# Gripping the loops of anthranilate synthase component II

Protein loops pose a mixed chemical problem: greasy side chains lie beside polar backbone groups, and a binder that covers the first risks stripping water from the second. The site here was such a surface, on bacterial anthranilate/aminodeoxychorismate synthase component II, and its partner was a helical minibinder of 64 residues.

Target: MILLLDNYDSFTFNLEQYIGKINANIRVVKNDQLTVSEIRKLDISHLVISPGPGNQYNTGITIDLLNEIKGKIPILGICLGHQTIGHYFGAKIIKSNKIMHGKTSQITHNKKSILFNDIPSKFIATRYHSLVIDRLYENNNINITSYSDDGEIMSIEHKYLPLYGVQYHPEAILTEYGEKLIENFLSIIV

Starting binder: MRRLTDEENRELLDLLEKVAGKPNPDPEDVEALARYVDAMEEKGVGVGIYYRRVYERLAEEAAQ

Predicted complex (target, then binder):
Amino acid sequence: MILLLDNYDSFTFNLEQYIGKINANIRVVKNDQLTVSEIRKLDISHLVISPGPGNQYNTGITIDLLNEIKGKIPILGICLGHQTIGHYFGAKIIKSNKIMHGKTSQITHNKKSILFNDIPSKFIATRYHSLVIDRLYENNNINITSYSDDGEIMSIEHKYLPLYGVQYHPEAILTEYGEKLIENFLSIIV
Amino acid sequence: MRRLTDEENRELLDLLEKVAGKPNPDPEDVEALARYVDAMEEKGVGVGIYYRRVYERLAEEAAQ
């Protein structure tokens, strides 16, 4: 079962449907609806952490859930979820140079992540955010896996845990290869 | 073959951190990881497809 942890995103239904067309065995849980202990009793195979309003300090049980389950199942954070994973690993979350409200950017990835298997090194993605991971961010256990053409971090992954984040919106209609990215994530078996 | 318990998973992740968290890992840490993976498989315990690939990548990098 895929768990979609909902950070009260206005478009959670669209994200649920987008993932659900690839694997219908998905459940949406708001970030304050269940305890970590209750979630551990669910037989979850993958965790997706949704976009949402606010910042990395207002994500309900997300940090406590990461503490409990990181390394046990694949985890993908989208937008706020990506920023929350970055924050969890010591990243500063700062204002972006440009406020992105449904605008597209060209994304360049380094071809080293399984998340980008069979995705061209350059592709177009939709961005909805005013916050980003600081581009000066460094961590010995985190790889920066893509950048936008305006130089912002667009994806991260852990070097040995199945933990991934994307700043852009793979579920947006103008994002190229969003379905392939989700398929690649769901293909990871731990 | 059975999967790792939570405790076995924690042990594996601790060993992985010692190798993957450094640009030049200590050869003894690489050997300890290899021995752990081999020992688990001899017991009929699989580390899983994901961590097997991670281990193989780290071992290859260390051999260069």

All structures and outcomes came from computation, and none from experiment. Each design added substitutions to the working design, the best binder so far, and only a predicted improvement was carried forward.

## The center of the interface and its flanks

The first design was L16M/Y50H. The binder's Leu16 rested against the target's Tyr160. Its Tyr50 hydrogen-bonded to the backbone of target Tyr160 and Leu161 and lay against both, as well as Pro162, Ile188 and Val190. Following L16M/Y50H, the binder was predicted to bind more strongly, and this became the working design.

Met16 still touched Tyr160. The smaller His50 kept the Tyr160 hydrogen bond, contact with Pro162 and Val190, and a main-chain bond to target Ile189. The binder's Arg3, Leu13 and Ile49 also gained contacts, suggesting a better overall fit, though neither substitution could be credited alone.

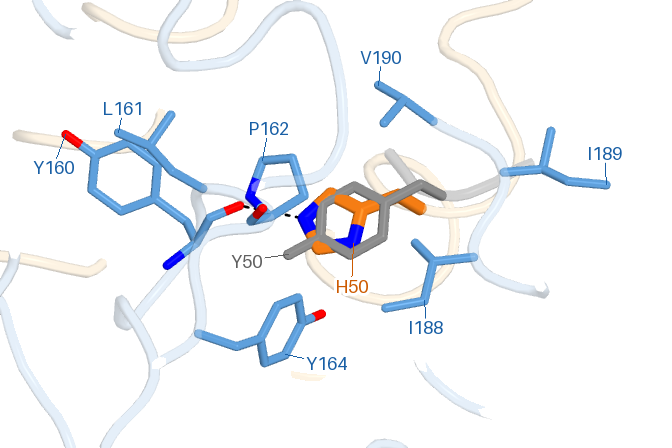
Y50H, with the old side chain in gray, the new one in orange, and target residues including Tyr160, Pro162 and Val190 in blue. Throughout, dashed lines are the polar contacts of just the one model drawn; the text counts only contacts that most of the models share.

Next, R53F replaced an arginine that leaned on the target's Ile114. The change sharply decreased predicted affinity. No reliable bound arrangement emerged, so there were no contacts to explain the loss.

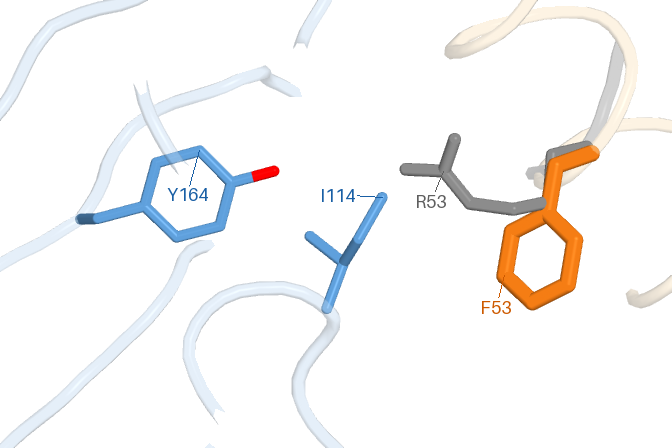
R53F beside target Ile114 and Tyr164.

R3Y/E17Y exchanged two charged residues for aromatics. Arg3 had hydrogen-bonded to the backbone of target Val190, and Glu17 had touched target Tyr160. With this pair, computed affinity fell steeply. The binder could not be placed with confidence, and either tyrosine might have been responsible.

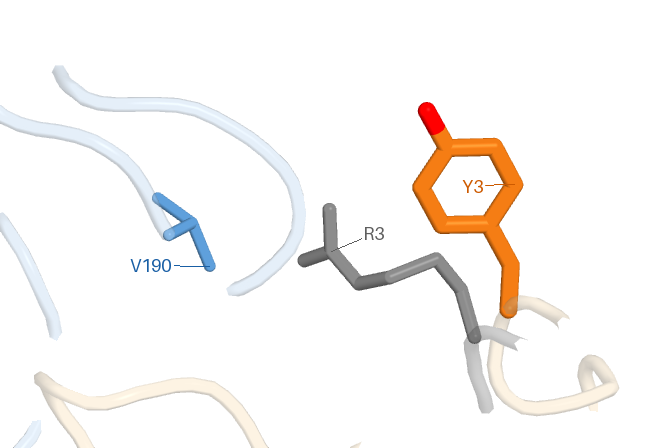
R3Y, overlaid on the earlier design's pose, near target Val190.

## The Gly71 loop and the target's tail

Y51H shortened a tyrosine that hydrogen-bonded to the backbone of target Gly71 and nestled against Gly71, Pro162 and Val190. This substitution weakened modelled affinity. His51 only grazed Val190, and the binder shifted, gaining contacts elsewhere but losing the salt bridge from its Asp6 to target Lys72 and the main-chain bond from its His50 to Ile189. Histidine was probably too short to span the same gap.

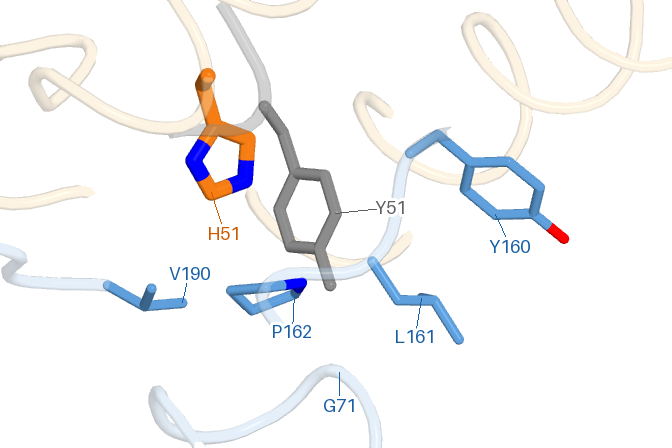
Y51H among target Gly71, Pro162 and Val190.

I49N put a polar amide where isoleucine had rested on the target's Ile189. The computed verdict was favorable, and Asn49 joined the working design. It hydrogen-bonded to the backbone of target Ser187 and Ile189, added a main-chain bond to Ile189, and fitted against Ile188 and Ile189. Farther off, the binder's Asp6 regained a salt bridge to target Arg40, and its Asn9 bonded to the Gly71 backbone. The amide likely satisfied polar groups that a hydrocarbon could only cover.

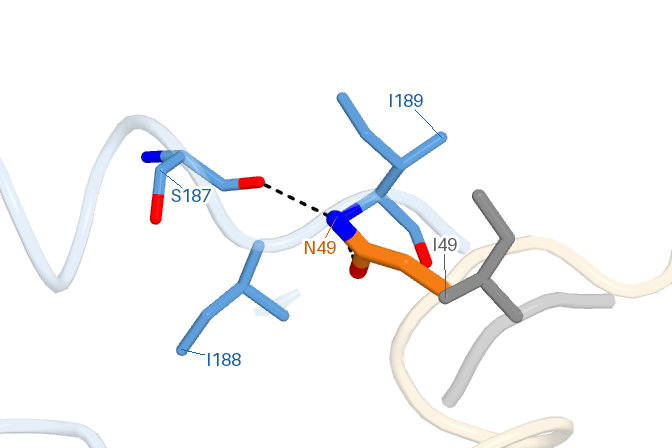
I49N alongside target Ser187, Ile188 and Ile189.

N9H altered the asparagine that now bonded to target Gly71 and lay against Lys72. Relative to the working design, it conferred diminished binding in the model. His9 merely brushed Gly71, Lys72 and Val190, perhaps because its ring could not reproduce the amide's hydrogen-bond geometry.

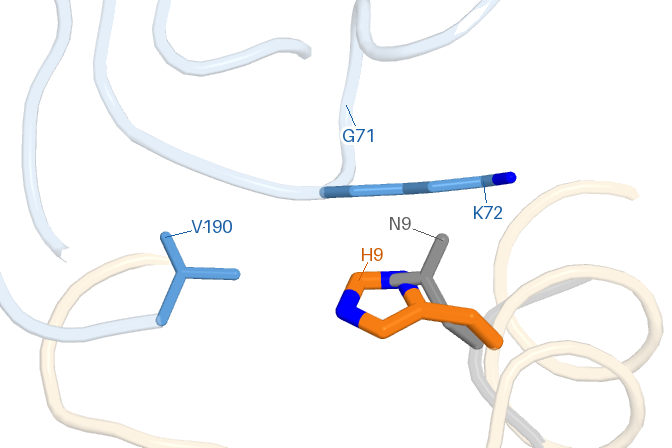
N9H near target Gly71, Lys72 and Val190.

V47I added a carbon to a binder loop residue that scarcely reached target Val190. Following this substitution, the binder was expected to bind more strongly, and Ile47 was kept. It made only glancing contact with target Ile189 and Val190, so the contacts did not explain the gain.

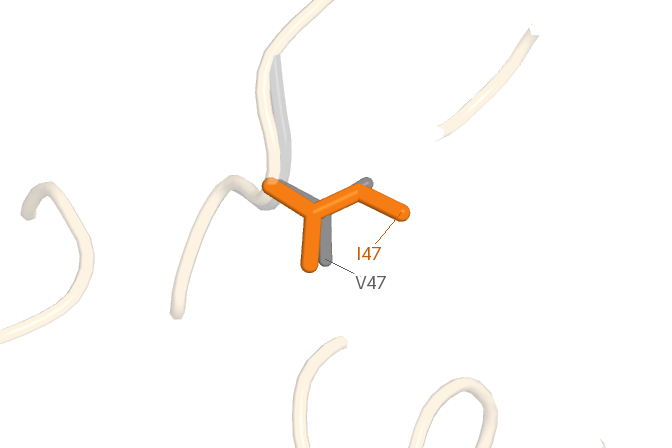
V47I, with no target residue close enough to be drawn.

## The Ile114 and Lys72 edges

R53F was then made in the binder carrying Asn49 and Ile47, where Arg53 still lay on target Ile114. The change decreased predicted affinity. Phe53 spread across target Lys112, Ser113 and Ile114. The binder's His50 gained hydrogen bonds to target Leu161 and Tyr164, and its Arg57 paired with target Glu157. However, binder Asp6 lost its salt bridges to Arg40 and Lys72, suggesting that gains at one edge came at a greater cost to the other.

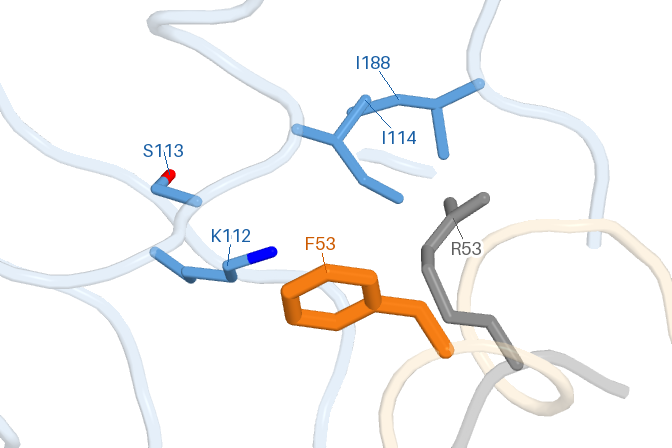
R53F with target Lys112, Ser113, Ile114 and Ile188.

L4R/R53F combined that replacement beside Ile114 with a change at Leu4, which had no lasting target contact. With both, modelled affinity fell. Arg4 hardly reached target Val190, while Phe53 sat on Ile114. His50 and Arg57 made the same gains, and Asp6 kept its Lys72 salt bridge but again lost Arg40, pointing to a similar trade.

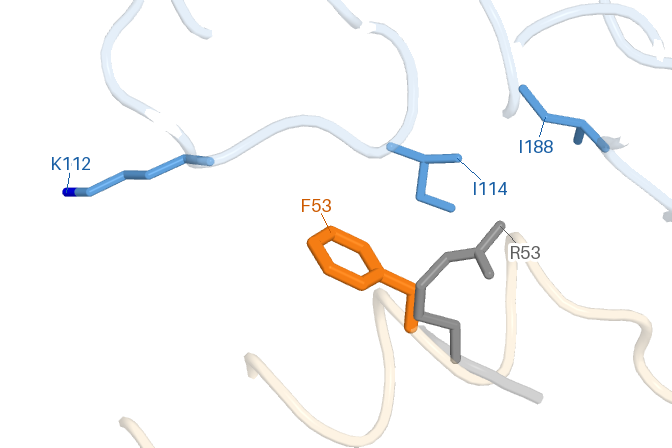
R53F from L4R/R53F, near target Lys112, Ile114 and Ile188.

R3K/R53F changed both the arginine on Ile114 and Arg3, which by now only skimmed target Val190. The pair weakened computed affinity. Lys3 remained marginal, Phe53 rested on Ile114, and Asp6 lost its salt bridges despite the same gains at His50 and Arg57. The recurring pattern implicated Phe53 more than its companions.

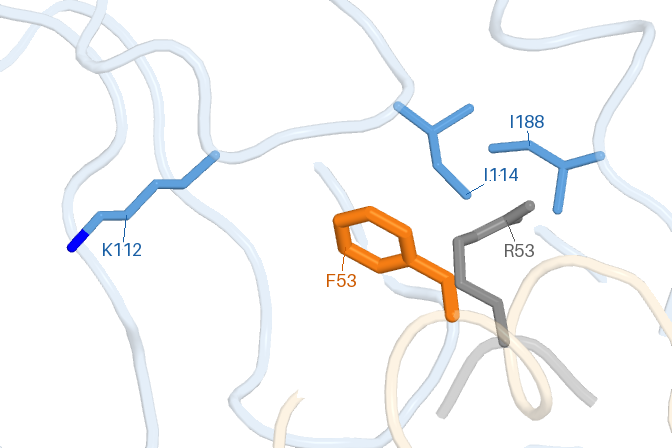
R53F from R3K/R53F, near target Lys112, Ile114 and Ile188.

N9H returned with Ile47 present, again replacing the asparagine that engaged target Gly71 and Lys72. The prediction was unfavorable. His9 now settled against target Val190, but the Gly71 hydrogen bond was gone, as was binder Asp6's salt bridge to Lys72. The new packing apparently did not repay those polar losses.

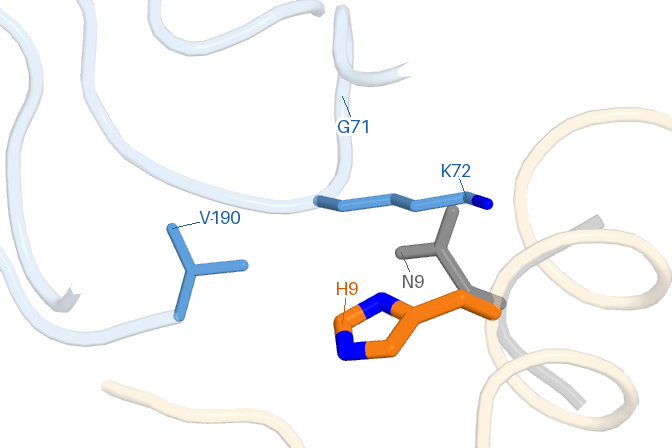
N9H in the Ile47 binder, with target Gly71, Lys72 and Val190.

## The binder's loops and the start of its third helix

G48F/Y51I changed a glycine lightly touching target Ile189 and Val190, along with the tyrosine that bonded to Gly71 and covered Pro162 and Val190. Against the working design, the pair conferred greatly diminished predicted binding. No dependable complex was found. Isoleucine lacks tyrosine's hydroxyl and phenylalanine may have crowded the loop, but their effects could not be separated.

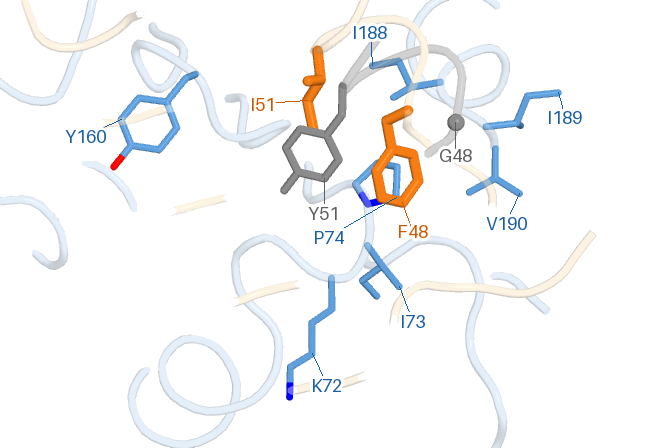
G48F/Y51I amid target residues including Lys72, Tyr160, Ile189 and Val190.

N49Y replaced the amide bonded to the backbone of target Ser187 and Ile189. Following this substitution, the binder was predicted to bind more weakly. Tyr49 touched Ile189 without those hydrogen bonds, and the binder's Asp6 and Asn9 lost their links to Arg40 and Gly71, respectively. Like isoleucine earlier, tyrosine seemed to offer bulk where a short polar group fitted better.

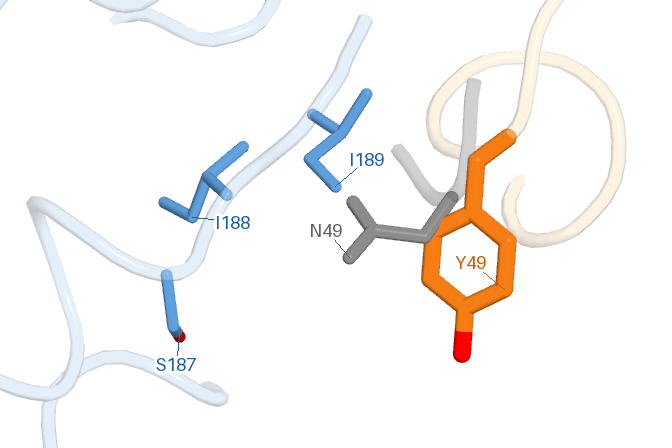
N49Y alongside target Ser187, Ile188 and Ile189.

G48D changed only the glycine at the fringe of target Ile189 and Val190. It greatly decreased computed affinity, even though Asp48 made fuller contact with both. The loop may need glycine's small size or backbone freedom, which would also fit the Phe48 result, and a carboxylate is a poor neighbor for hydrophobic side chains.

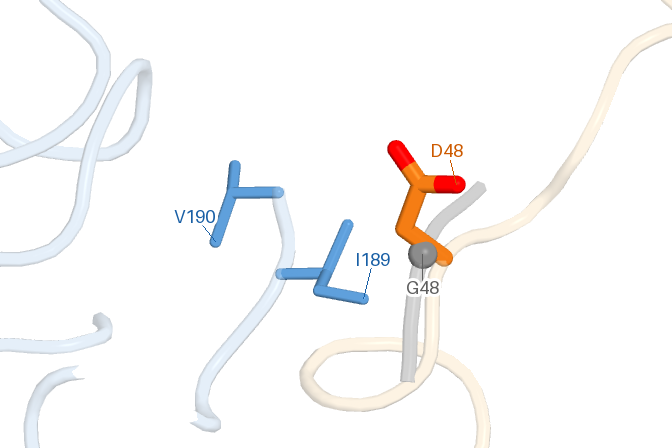
G48D beside target Ile189 and Val190.

G21S added a small polar side chain to a loop glycine with no persistent target contact. With it, expected affinity stayed about where it was, and the substitution was not kept. Ser21 found no steady partner either, probably because it lay outside the interface.

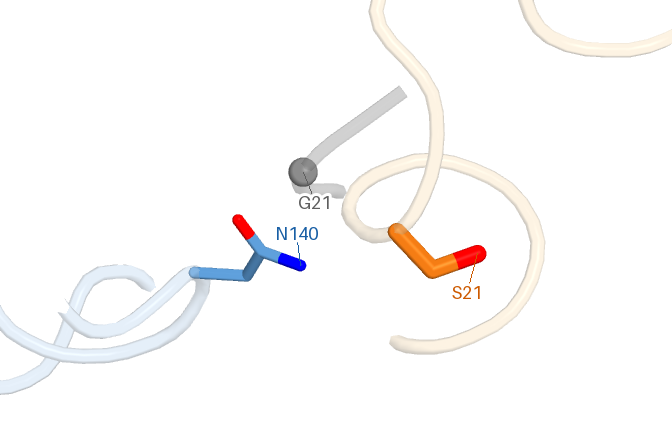
G21S, with target Asn140.

## What this target wants

The best design overall carried L16M/V47I/I49N/Y50H. It was predicted to bind far better than the starting binder, with a confidently modelled interface.

Final binder: MRRLTDEENRELLDLMEKVAGKPNPDPEDVEALARYVDAMEEKGVGIGNHYRRVYERLAEEAAQ

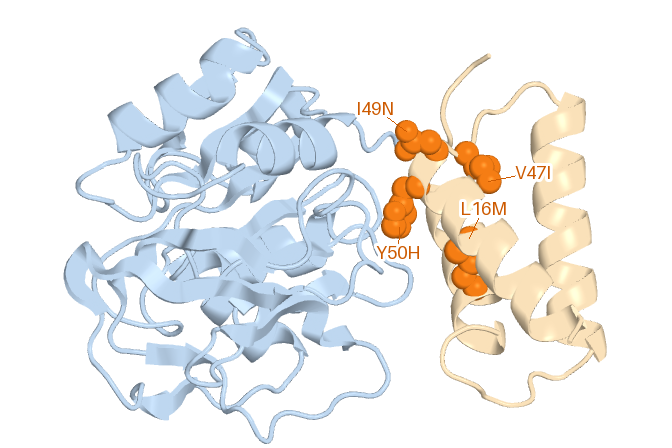
The final complex, with the target in pale blue, the binder in pale orange, and side chains that differ from the start as orange spheres.

The predictions favored a binder that hydrogen-bonded to the target's backbone while covering the hydrophobic side chains nearby. Three adjacent binder positions did much of this: a short amide at 49 for target Ser187 and Ile189, histidine at 50 (tested only together with Met16) for Tyr160, and a long, hydroxyl-tipped tyrosine at 51 for Gly71. In the preceding loop, the models preferred isoleucine at 47 and glycine at 48.

At the edges, they favored the binder's Asn9 against target Gly71 and its Arg53 beside Ile114, with the acidic Asp6 paired to target Arg40 and Lys72. Binder Leu13, Glu17, Ala20 and Val54 covered the Tyr160 and Leu161 patch, and Arg57 bonded to the Lys159 backbone, although neither these nor Asp6 were varied alone.

The predictions argued against histidine at 9 or 51, tyrosine at 49, aspartate at 48 and phenylalanine at 53. Extra contact alone was a poor guide, especially when it cost a backbone hydrogen bond or a salt bridge elsewhere.